Nanobody mutations at the interface with a polymerase beta nucleotidyltransferase domain-containing protein

The target was a polymerase beta nucleotidyltransferase domain-containing protein from Nitrospirota.

Target sequence: MITIKDDVIAKLKSFLLGYDNAIFAFLFGSYAEGSVTRDSDLDIAIFFNSRPDIYMRNELRGELEKMLGKTADLVALNDASPVIRMQVLRKGILLVNKYPMVYNEFFVNTIKEYYDLKQNRKQIEENIFKGRIYA

Starting nanobody, numbered sequentially along the chain: QVQLVEYGGGSVQAGGYLRLSCVASGSDFLFGTMGWYRQAPGKERELVASIGLLGRTNYADSVKGRFTISRDNAKNTVYLQMNSLKPEDTAVYYCAAKGFYSDSPSYWGQGTQVTVSS

Predicted starting complex, target first:
Amino acid sequence: MITIKDDVIAKLKSFLLGYDNAIFAFLFGSYAEGSVTRDSDLDIAIFFNSRPDIYMRNELRGELEKMLGKTADLVALNDASPVIRMQVLRKGILLVNKYPMVYNEFFVNTIKEYYDLKQNRKQIEENIFKGRIYA
Amino acid sequence: QVQLVEYGGGSVQAGGYLRLSCVASGSDFLFGTMGWYRQAPGKERELVASIGLLGRTNYADSVKGRFTISRDNAKNTVYLQMNSLKPEDTAVYYCAAKGFYSDSPSYWGQGTQVTVSS
Repeated sequence: MITIKDDVIAKLKSFLLGYDNAIFAFLFGSYAEGSVTRDSDLDIAIFFNSRPDIYMRNELRGELEKMLGKTADLVALNDASPVIRMQVLRKGILLVNKYPMVYNEFFVNTIKEYYDLKQNRKQIEENIFKGRIYA
Repeated sequence: QVQLVEYGGGSVQAGGYLRLSCVASGSDFLFGTMGWYRQAPGKERELVASIGLLGRTNYADSVKGRFTISRDNAKNTVYLQMNSLKPEDTAVYYCAAKGFYSDSPSYWGQGTQVTVSS
């Protein structure tokens, strides 16, 4: 169990260190949380230097799947919602961080956007609740 | 407000060299990609060279081996060393920058004239 997860992490780190369009990256989902099954997908989140189009994403996913022998889901953190970003930051395993200043800015912005989203949702829910009580 | 300012344009003889620089001001954050475009009279603006935050470069075929792009992230500055200049390199050269969330350059300089005489 530890050997399989450690082998996946080592392969991913090695690949991502050589991939010059990745600034930082995480393994997240079931592999990061230790709930791996034989059919579990690999959830890989990458913050790209230059945001990839669909063809580049599919090519990268294919390379990862070939290298790892497993199905992979690829999340571009550049495009991800604050909820997904926060989930990755809280529960993910940091694989590479090639530029800490960019990572730190991403981290701060994610927290700020996440709590803004959470406050807006809470306010909407409170207004709906008030309407039902006084209506 | 982010501003890009080009320096180092001018006139040179064919076979000569110029070094362009572009300073980004108005922000502490880094751009994912910085680069140089050029536009000759009557032609469309074309990519000359670009460079990512980690040093990945891309060059137009017409300038490979003659031009070198580099960046100094501490100064938020990008450079273009232009060697073995040809009259065909005559154009207005524009600095461009792209953040991490955009597909195309979001910031452009005013441009600097480069003229290469035969």

All structures and binding effects described here were computed, and none was measured in a laboratory.

Round 1. The starting design, which served as the first reference, received Gly32→Glu/Leu54→Gly. Gly32 in CDR1 had formed a backbone hydrogen bond to target Asn49, and Leu54 in CDR2 had packed against target Ile23 and Lys98. The pair was predicted to weaken affinity greatly and was discarded. No reliable binding pose emerged. Crowding by the charged glutamate or loss of the leucine's packing could have been responsible, but the two effects could not be separated.

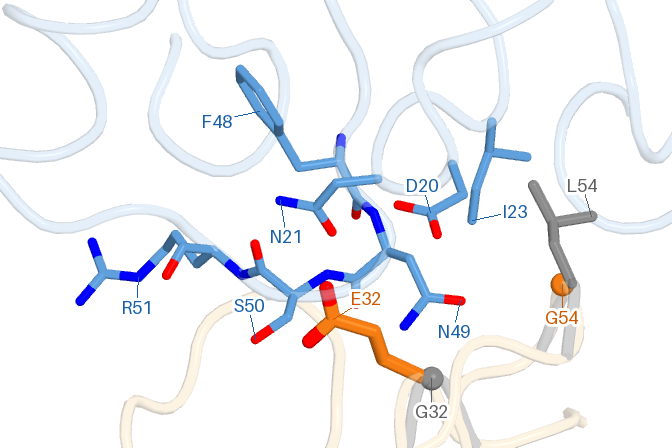
Gly32→Glu/Leu54→Gly overlaid on the earlier pose near target Asp20, Ile23 and Asn49, with old side chains gray, new ones orange and target residues blue. Throughout, dashed lines are the polar contacts of just the one model drawn; some don't hold up in repeat predictions, and the text doesn't count them.

Round 2. Leu54→Pro replaced the same CDR2 leucine, which lay against target Ile23 and Lys98. The variant was predicted to outperform the reference and took its place. Pro54 packed on target Asp20 and Asn49 instead. Binder Leu53 gained a backbone hydrogen bond to target Tyr99, and binder Phe29 came to rest on target Glu105. Packing was lost from binder Leu30 to target Tyr99, from binder Arg56 to target Asp20, and from binder Phe100 to target Ile23. Proline restricts the backbone and may have held CDR2 in a shape that suited the new hydrogen bond.

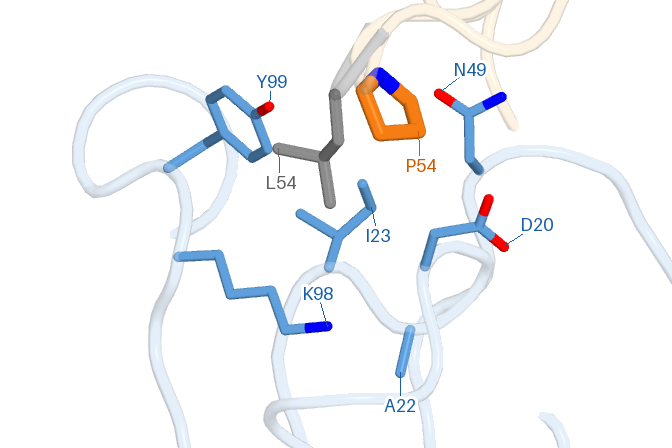
Leu54→Pro with target Asp20, Ile23, Asn49, Lys98 and Tyr99.

Round 3. Tyr101→Leu altered a CDR3 residue that had packed on target Phe47 and Asn78. The mutation was classed as strongly affinity-reducing in the prediction and was dropped. The variant could not be placed on the target with confidence. Leucine is hydrophobic but lacks tyrosine's reach, flat ring and hydroxyl, which probably suited this mixed aromatic and polar surface.

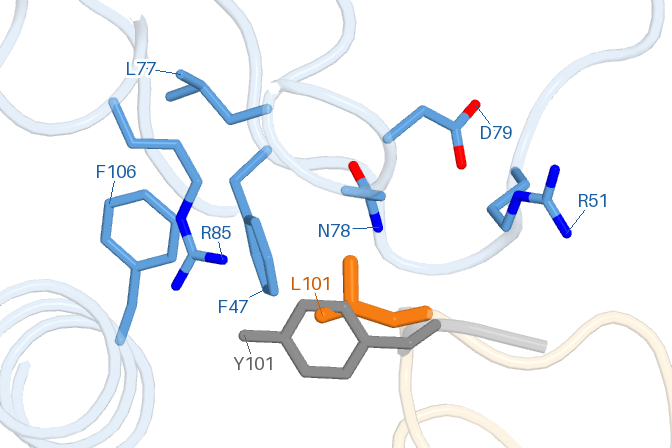
Tyr101→Leu overlaid on the earlier pose, with target Phe47, Arg51 and Asn78.

Round 4. Leu30→Tyr enlarged a CDR1 residue that had only grazed target Met101. Predicted binding strength was about level with the reference, which was retained. Tyr30 packed on Met101, while binder Phe29 lost its packing on target Glu105. One contact may simply have offset the other.

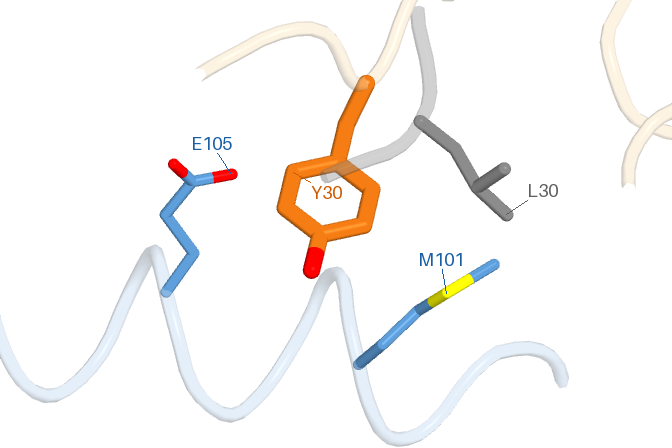
Leu30→Tyr with target Met101 and Glu105.

Round 5. Gly32→Ser added a small polar side chain where the binder's backbone had bonded to target Asn49. The variant was expected to bind less strongly and was not kept. Ser32 formed a hydrogen bond to the backbone of Asn49, and binder Leu53 lost its own backbone bond to that residue. The hydroxyl may have disturbed a closely fitted polar site, although the contacts did not establish the cause.

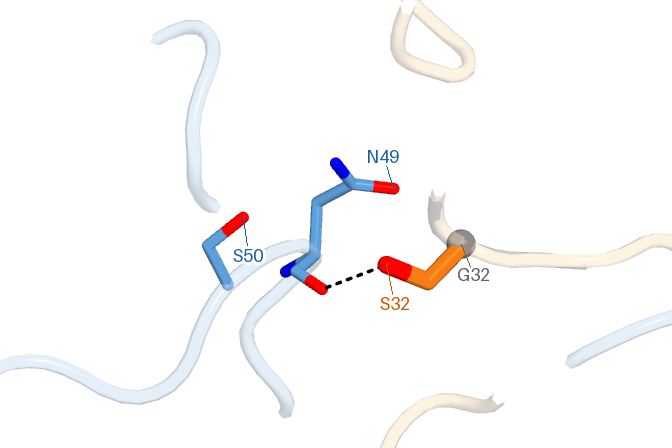
Gly32→Ser with target Asn49 and Ser50.

Round 6. Phe100→Ile changed a CDR3 residue that had packed on target Phe47, Asn49 and Val102 and made a backbone hydrogen bond to target Asn78. A large loss of affinity was predicted, so the phenylalanine stayed. The calculation gave no dependable pose. The shorter isoleucine, which branches close to the backbone, probably could not fill the space occupied by the flat ring.

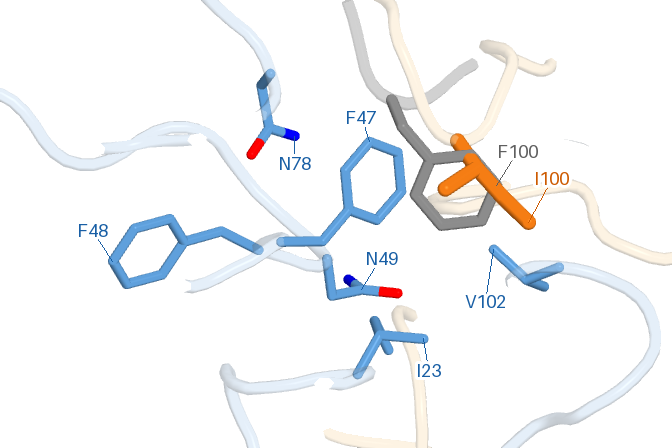
Phe100→Ile overlaid on the earlier pose, with target Ile23, Phe47, Asn49, Asn78 and Val102.

Round 7. Lys98→Arg exchanged one positive residue for another in the binder's CDR3. The lysine, hydrogen-bonded to target Ser50 in the starting design, made only marginal contact with it in the current reference. The variant surpassed the reference in predicted binding and replaced it. Arg98 formed hydrogen bonds to target Ser50 and to the backbone of target Asn49. Since the charge was unchanged, the gain probably came from the guanidinium group, which can donate hydrogen bonds to neighboring acceptors at once.

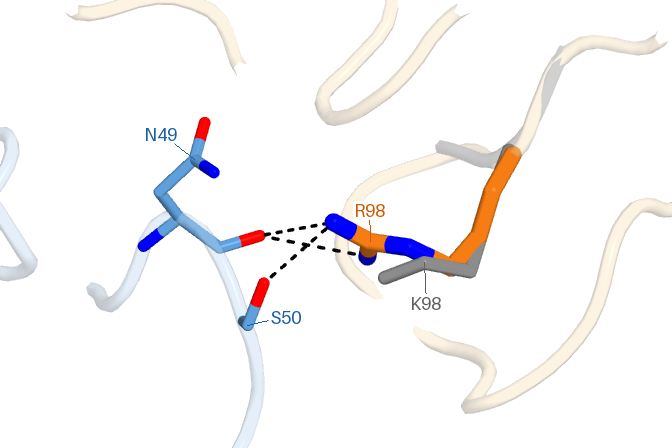
Binder Lys98→Arg with target Asn49 and Ser50.

Round 8. Leu53→Trp/Tyr101→Glu altered CDR2 and CDR3 together. Leu53 had packed on target Tyr99 and made backbone hydrogen bonds to target Asn49 and Tyr99, while Tyr101 had rested on target Phe47 and Asn78. The prediction classed the pair as strongly affinity-reducing, and neither mutation was kept. No credible complex was obtained. Removing the ring at 101 may have sufficed, as in round 3, so the effect of the bulky tryptophan remained unknown.

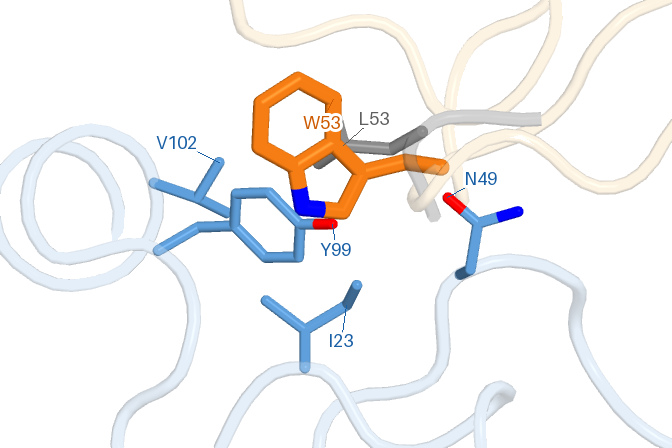
Leu53→Trp overlaid on the earlier pose, with target Ile23, Asn49, Tyr99 and Val102.

Round 9. Gly32→Ala added a methyl group to the CDR1 residue whose backbone bonded to target Asn49. Computed binding strength was far below that of the reference, and the mutation was set aside. The pose was too uncertain for contacts to be assigned. In this background, even a methyl group may have been difficult to accommodate.

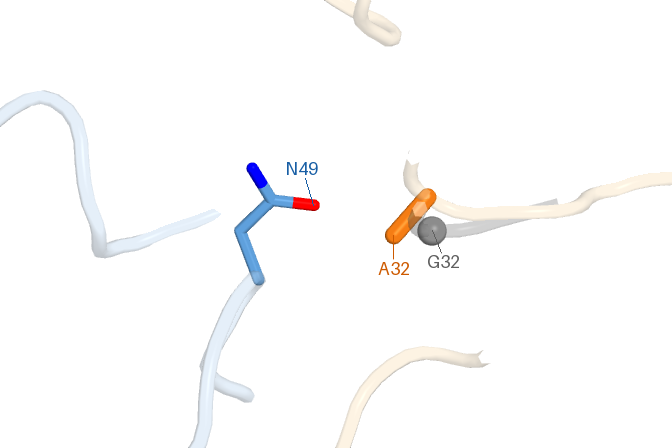
Gly32→Ala with target Asn49.

Round 10. Pro54→Leu restored the original CDR2 residue in place of the proline that packed on target Asp20 and Asn49. The variant was expected to bind much less strongly, and proline was retained. Leu54 returned to target Ile23 and Lys98, binder Leu30 shifted from target Val102 to Tyr99, and binder Leu53 lost its backbone bond to Tyr99. This reversal supported the inference that proline helped arrange CDR2 against the target.

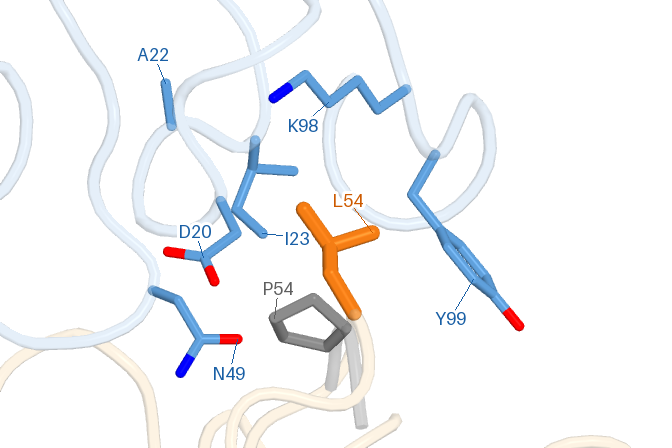
Pro54→Leu with target Asp20, Ile23, Asn49, Lys98 and Tyr99.

Round 11. Ser102→Lys placed a positive charge at a CDR3 position that had only brushed target Arg51. Predicted affinity was essentially unchanged, as was the choice of reference. Lys102 also made little contact with Arg51, and binder Leu30 lost its packing on target Val102. The flexible lysine could probably point toward solvent and avoid the like charge.

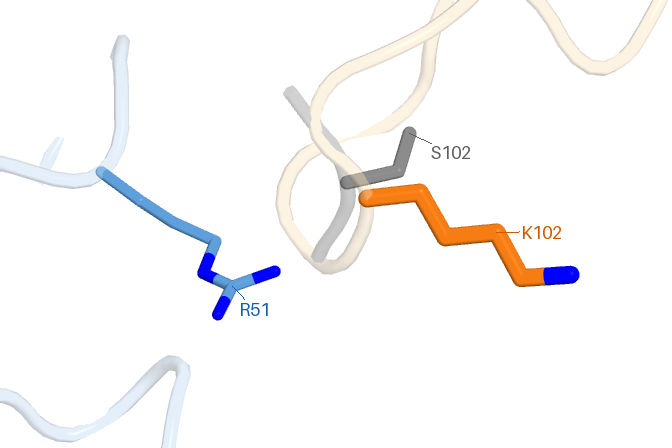
Ser102→Lys with target Arg51.

Round 12. Phe100→Tyr added a hydroxyl to the CDR3 ring that lay against target Phe47, Asn49 and Val102, at the position whose backbone bonded to target Asn78. The reference remained by far the better predicted binder and was kept. Tyr100 preserved the packing but lost the backbone hydrogen bond. Accommodating the hydroxyl may have displaced the residue. Together with round 6, this suggested a site closely matched to phenylalanine.

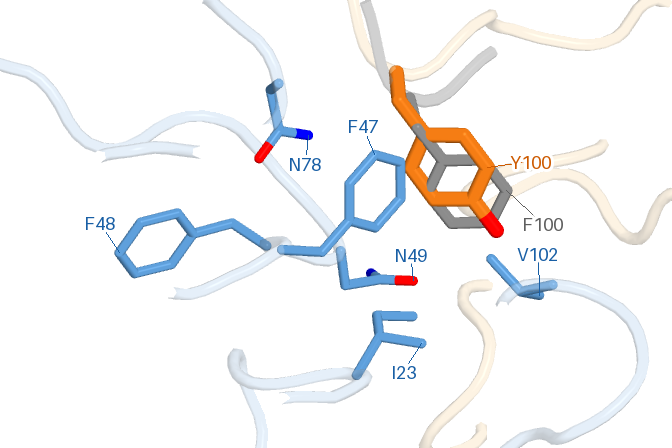
Phe100→Tyr with target Ile23, Phe47, Asn49, Asn78 and Val102.

Round 13. Gly52→Gln introduced a long polar side chain at a CDR2 position that had scarcely contacted target Asn49. The mutation was computed to be strongly affinity-reducing and was discarded. Gln52 only skimmed target Asn49 and Ser50. Binder Phe100 regained packing on target Ile23, but binder Leu53 lost its backbone bond to target Tyr99, and binder Pro54 no longer packed on Asn49. Glutamine was probably too large to fit without shifting the adjacent loop residues.

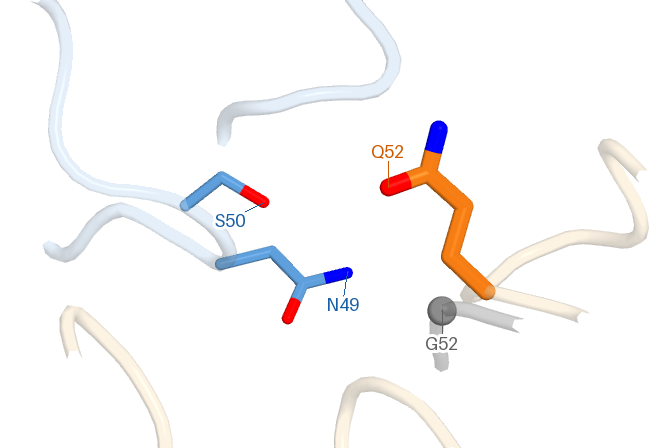
Gly52→Gln with target Asn49 and Ser50.

Round 14. Phe29→Ser replaced a CDR1 ring that had no persistent target contact in the current reference. Predicted binding strength rose, and the variant became the new reference. Ser29 formed a hydrogen bond to target Glu105. A small hydroxyl donor probably suited this helix-borne carboxylate better than a hydrophobic ring did.

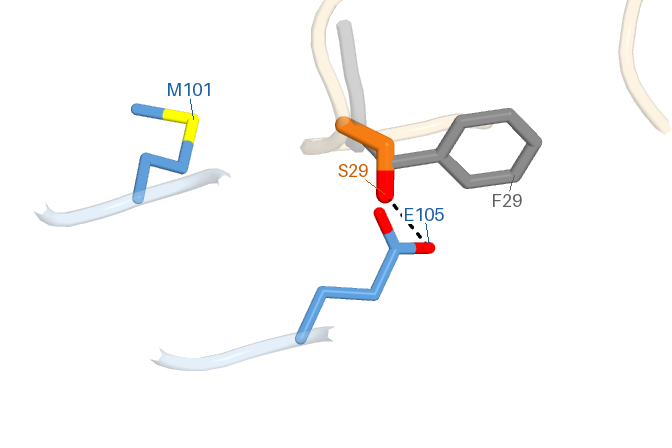
Phe29→Ser with target Met101 and Glu105.

Round 15. Asp103→Ser removed the CDR3 carboxylate that had formed a salt bridge with target Arg51. The variant was expected to bind less strongly, so aspartate was retained. Ser103 made only slight contact with Arg51. Loss of the charge pairing was the likely cause, since serine is both neutral and shorter.

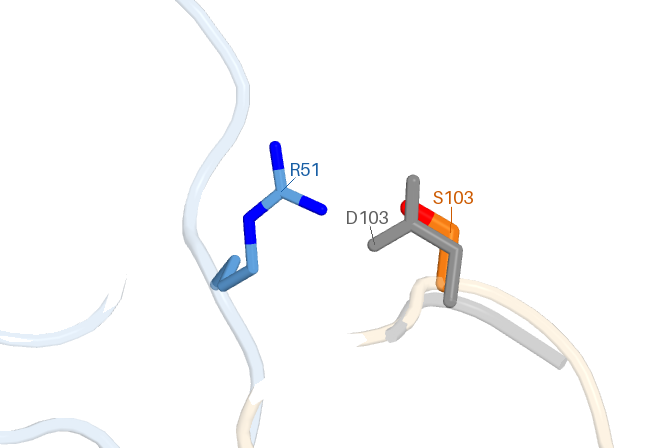
Asp103→Ser with target Arg51.

Round 16. Thr33→Asn changed a CDR1 residue in marginal contact with target Asn49 and Ser50. The prediction left affinity about where it was, and the mutation was not carried forward. Asn33 had no lasting contact with the target, suggesting that neither side chain contributed much directly.

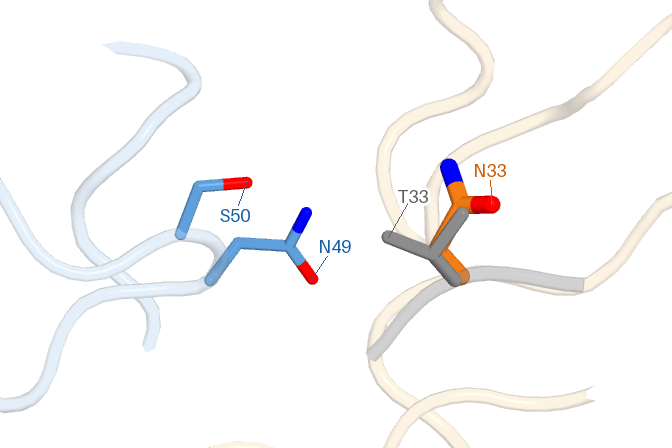
Thr33→Asn with target Asn49 and Ser50.

Round 17. Gly32→Ala/Gly52→Ser replaced the CDR1 glycine whose backbone bonded to target Asn49 and the CDR2 glycine that lay lightly against the same residue. The variant outperformed the reference in predicted binding, and both mutations were adopted. Ala32 kept the backbone bond and also packed on Asn49, whereas Ser52 remained in faint contact. Binder Phe100 regained packing on target Ile23. Binder Leu53 lost its backbone bond to Asn49, as in round 5, so that bond appeared dispensable. Alanine had fared very poorly in round 9, but the present variant also carried Ser52 and Ser29. Either might have helped accommodate it, and neither mutation of this round could be credited alone.

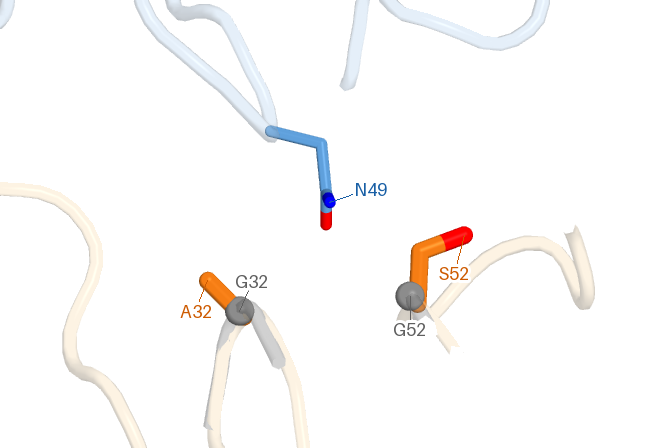
Gly32→Ala/Gly52→Ser with target Asn49.

The best design came from round 17 and carried Phe29→Ser/Gly32→Ala/Gly52→Ser/Leu54→Pro/Lys98→Arg. It was predicted to bind far better than the starting nanobody, with a confidently modelled interface.

Final sequence: QVQLVEYGGGSVQAGGYLRLSCVASGSDSLFATMGWYRQAPGKERELVASISLPGRTNYADSVKGRFTISRDNAKNTVYLQMNSLKPEDTAVYYCAARGFYSDSPSYWGQGTQVTVSS

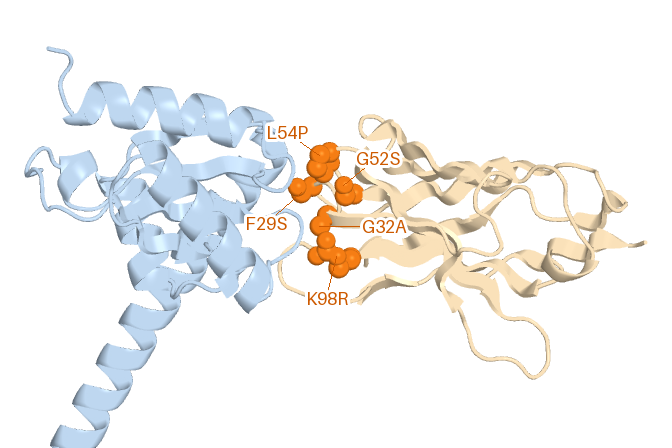
The final complex, with the target pale blue, the binder pale orange and side chains that differ from the start shown as orange spheres.

Overall, the predictions favored a binder with aromatic CDR3 residues against target Phe47 and polar contacts along the target's Asn49–Arg51 loop. Binder Phe100 packed on target Ile23, Phe47, Asn49 and Val102 and made a backbone bond to Asn78, while binder Tyr101 covered Phe47 and Asn78. Along the loop, arginine was preferred at binder position 98 for hydrogen bonding to Asn49 and Ser50, and aspartate at 103 for pairing with Arg51. In CDR2, the predictions favored Pro54 against target Asp20 and Asn49, with Leu53 packed on and backbone-bonded to target Tyr99. In CDR1, they favored a small hydrogen-bond donor, Ser29, facing target Glu105.

Binder positions 32 and 52 appeared to need small residues chosen in context, with alanine at 32 favored only in the design that also held Ser52 and Ser29. The substitutions tried at binder positions 30, 33 and 102 made little predicted difference. The predictions argued against isoleucine or tyrosine at 100, loss of the ring at 101, loss of the charge at 103, leucine at 54, glutamine at 52, and serine or alanine introduced alone at 32.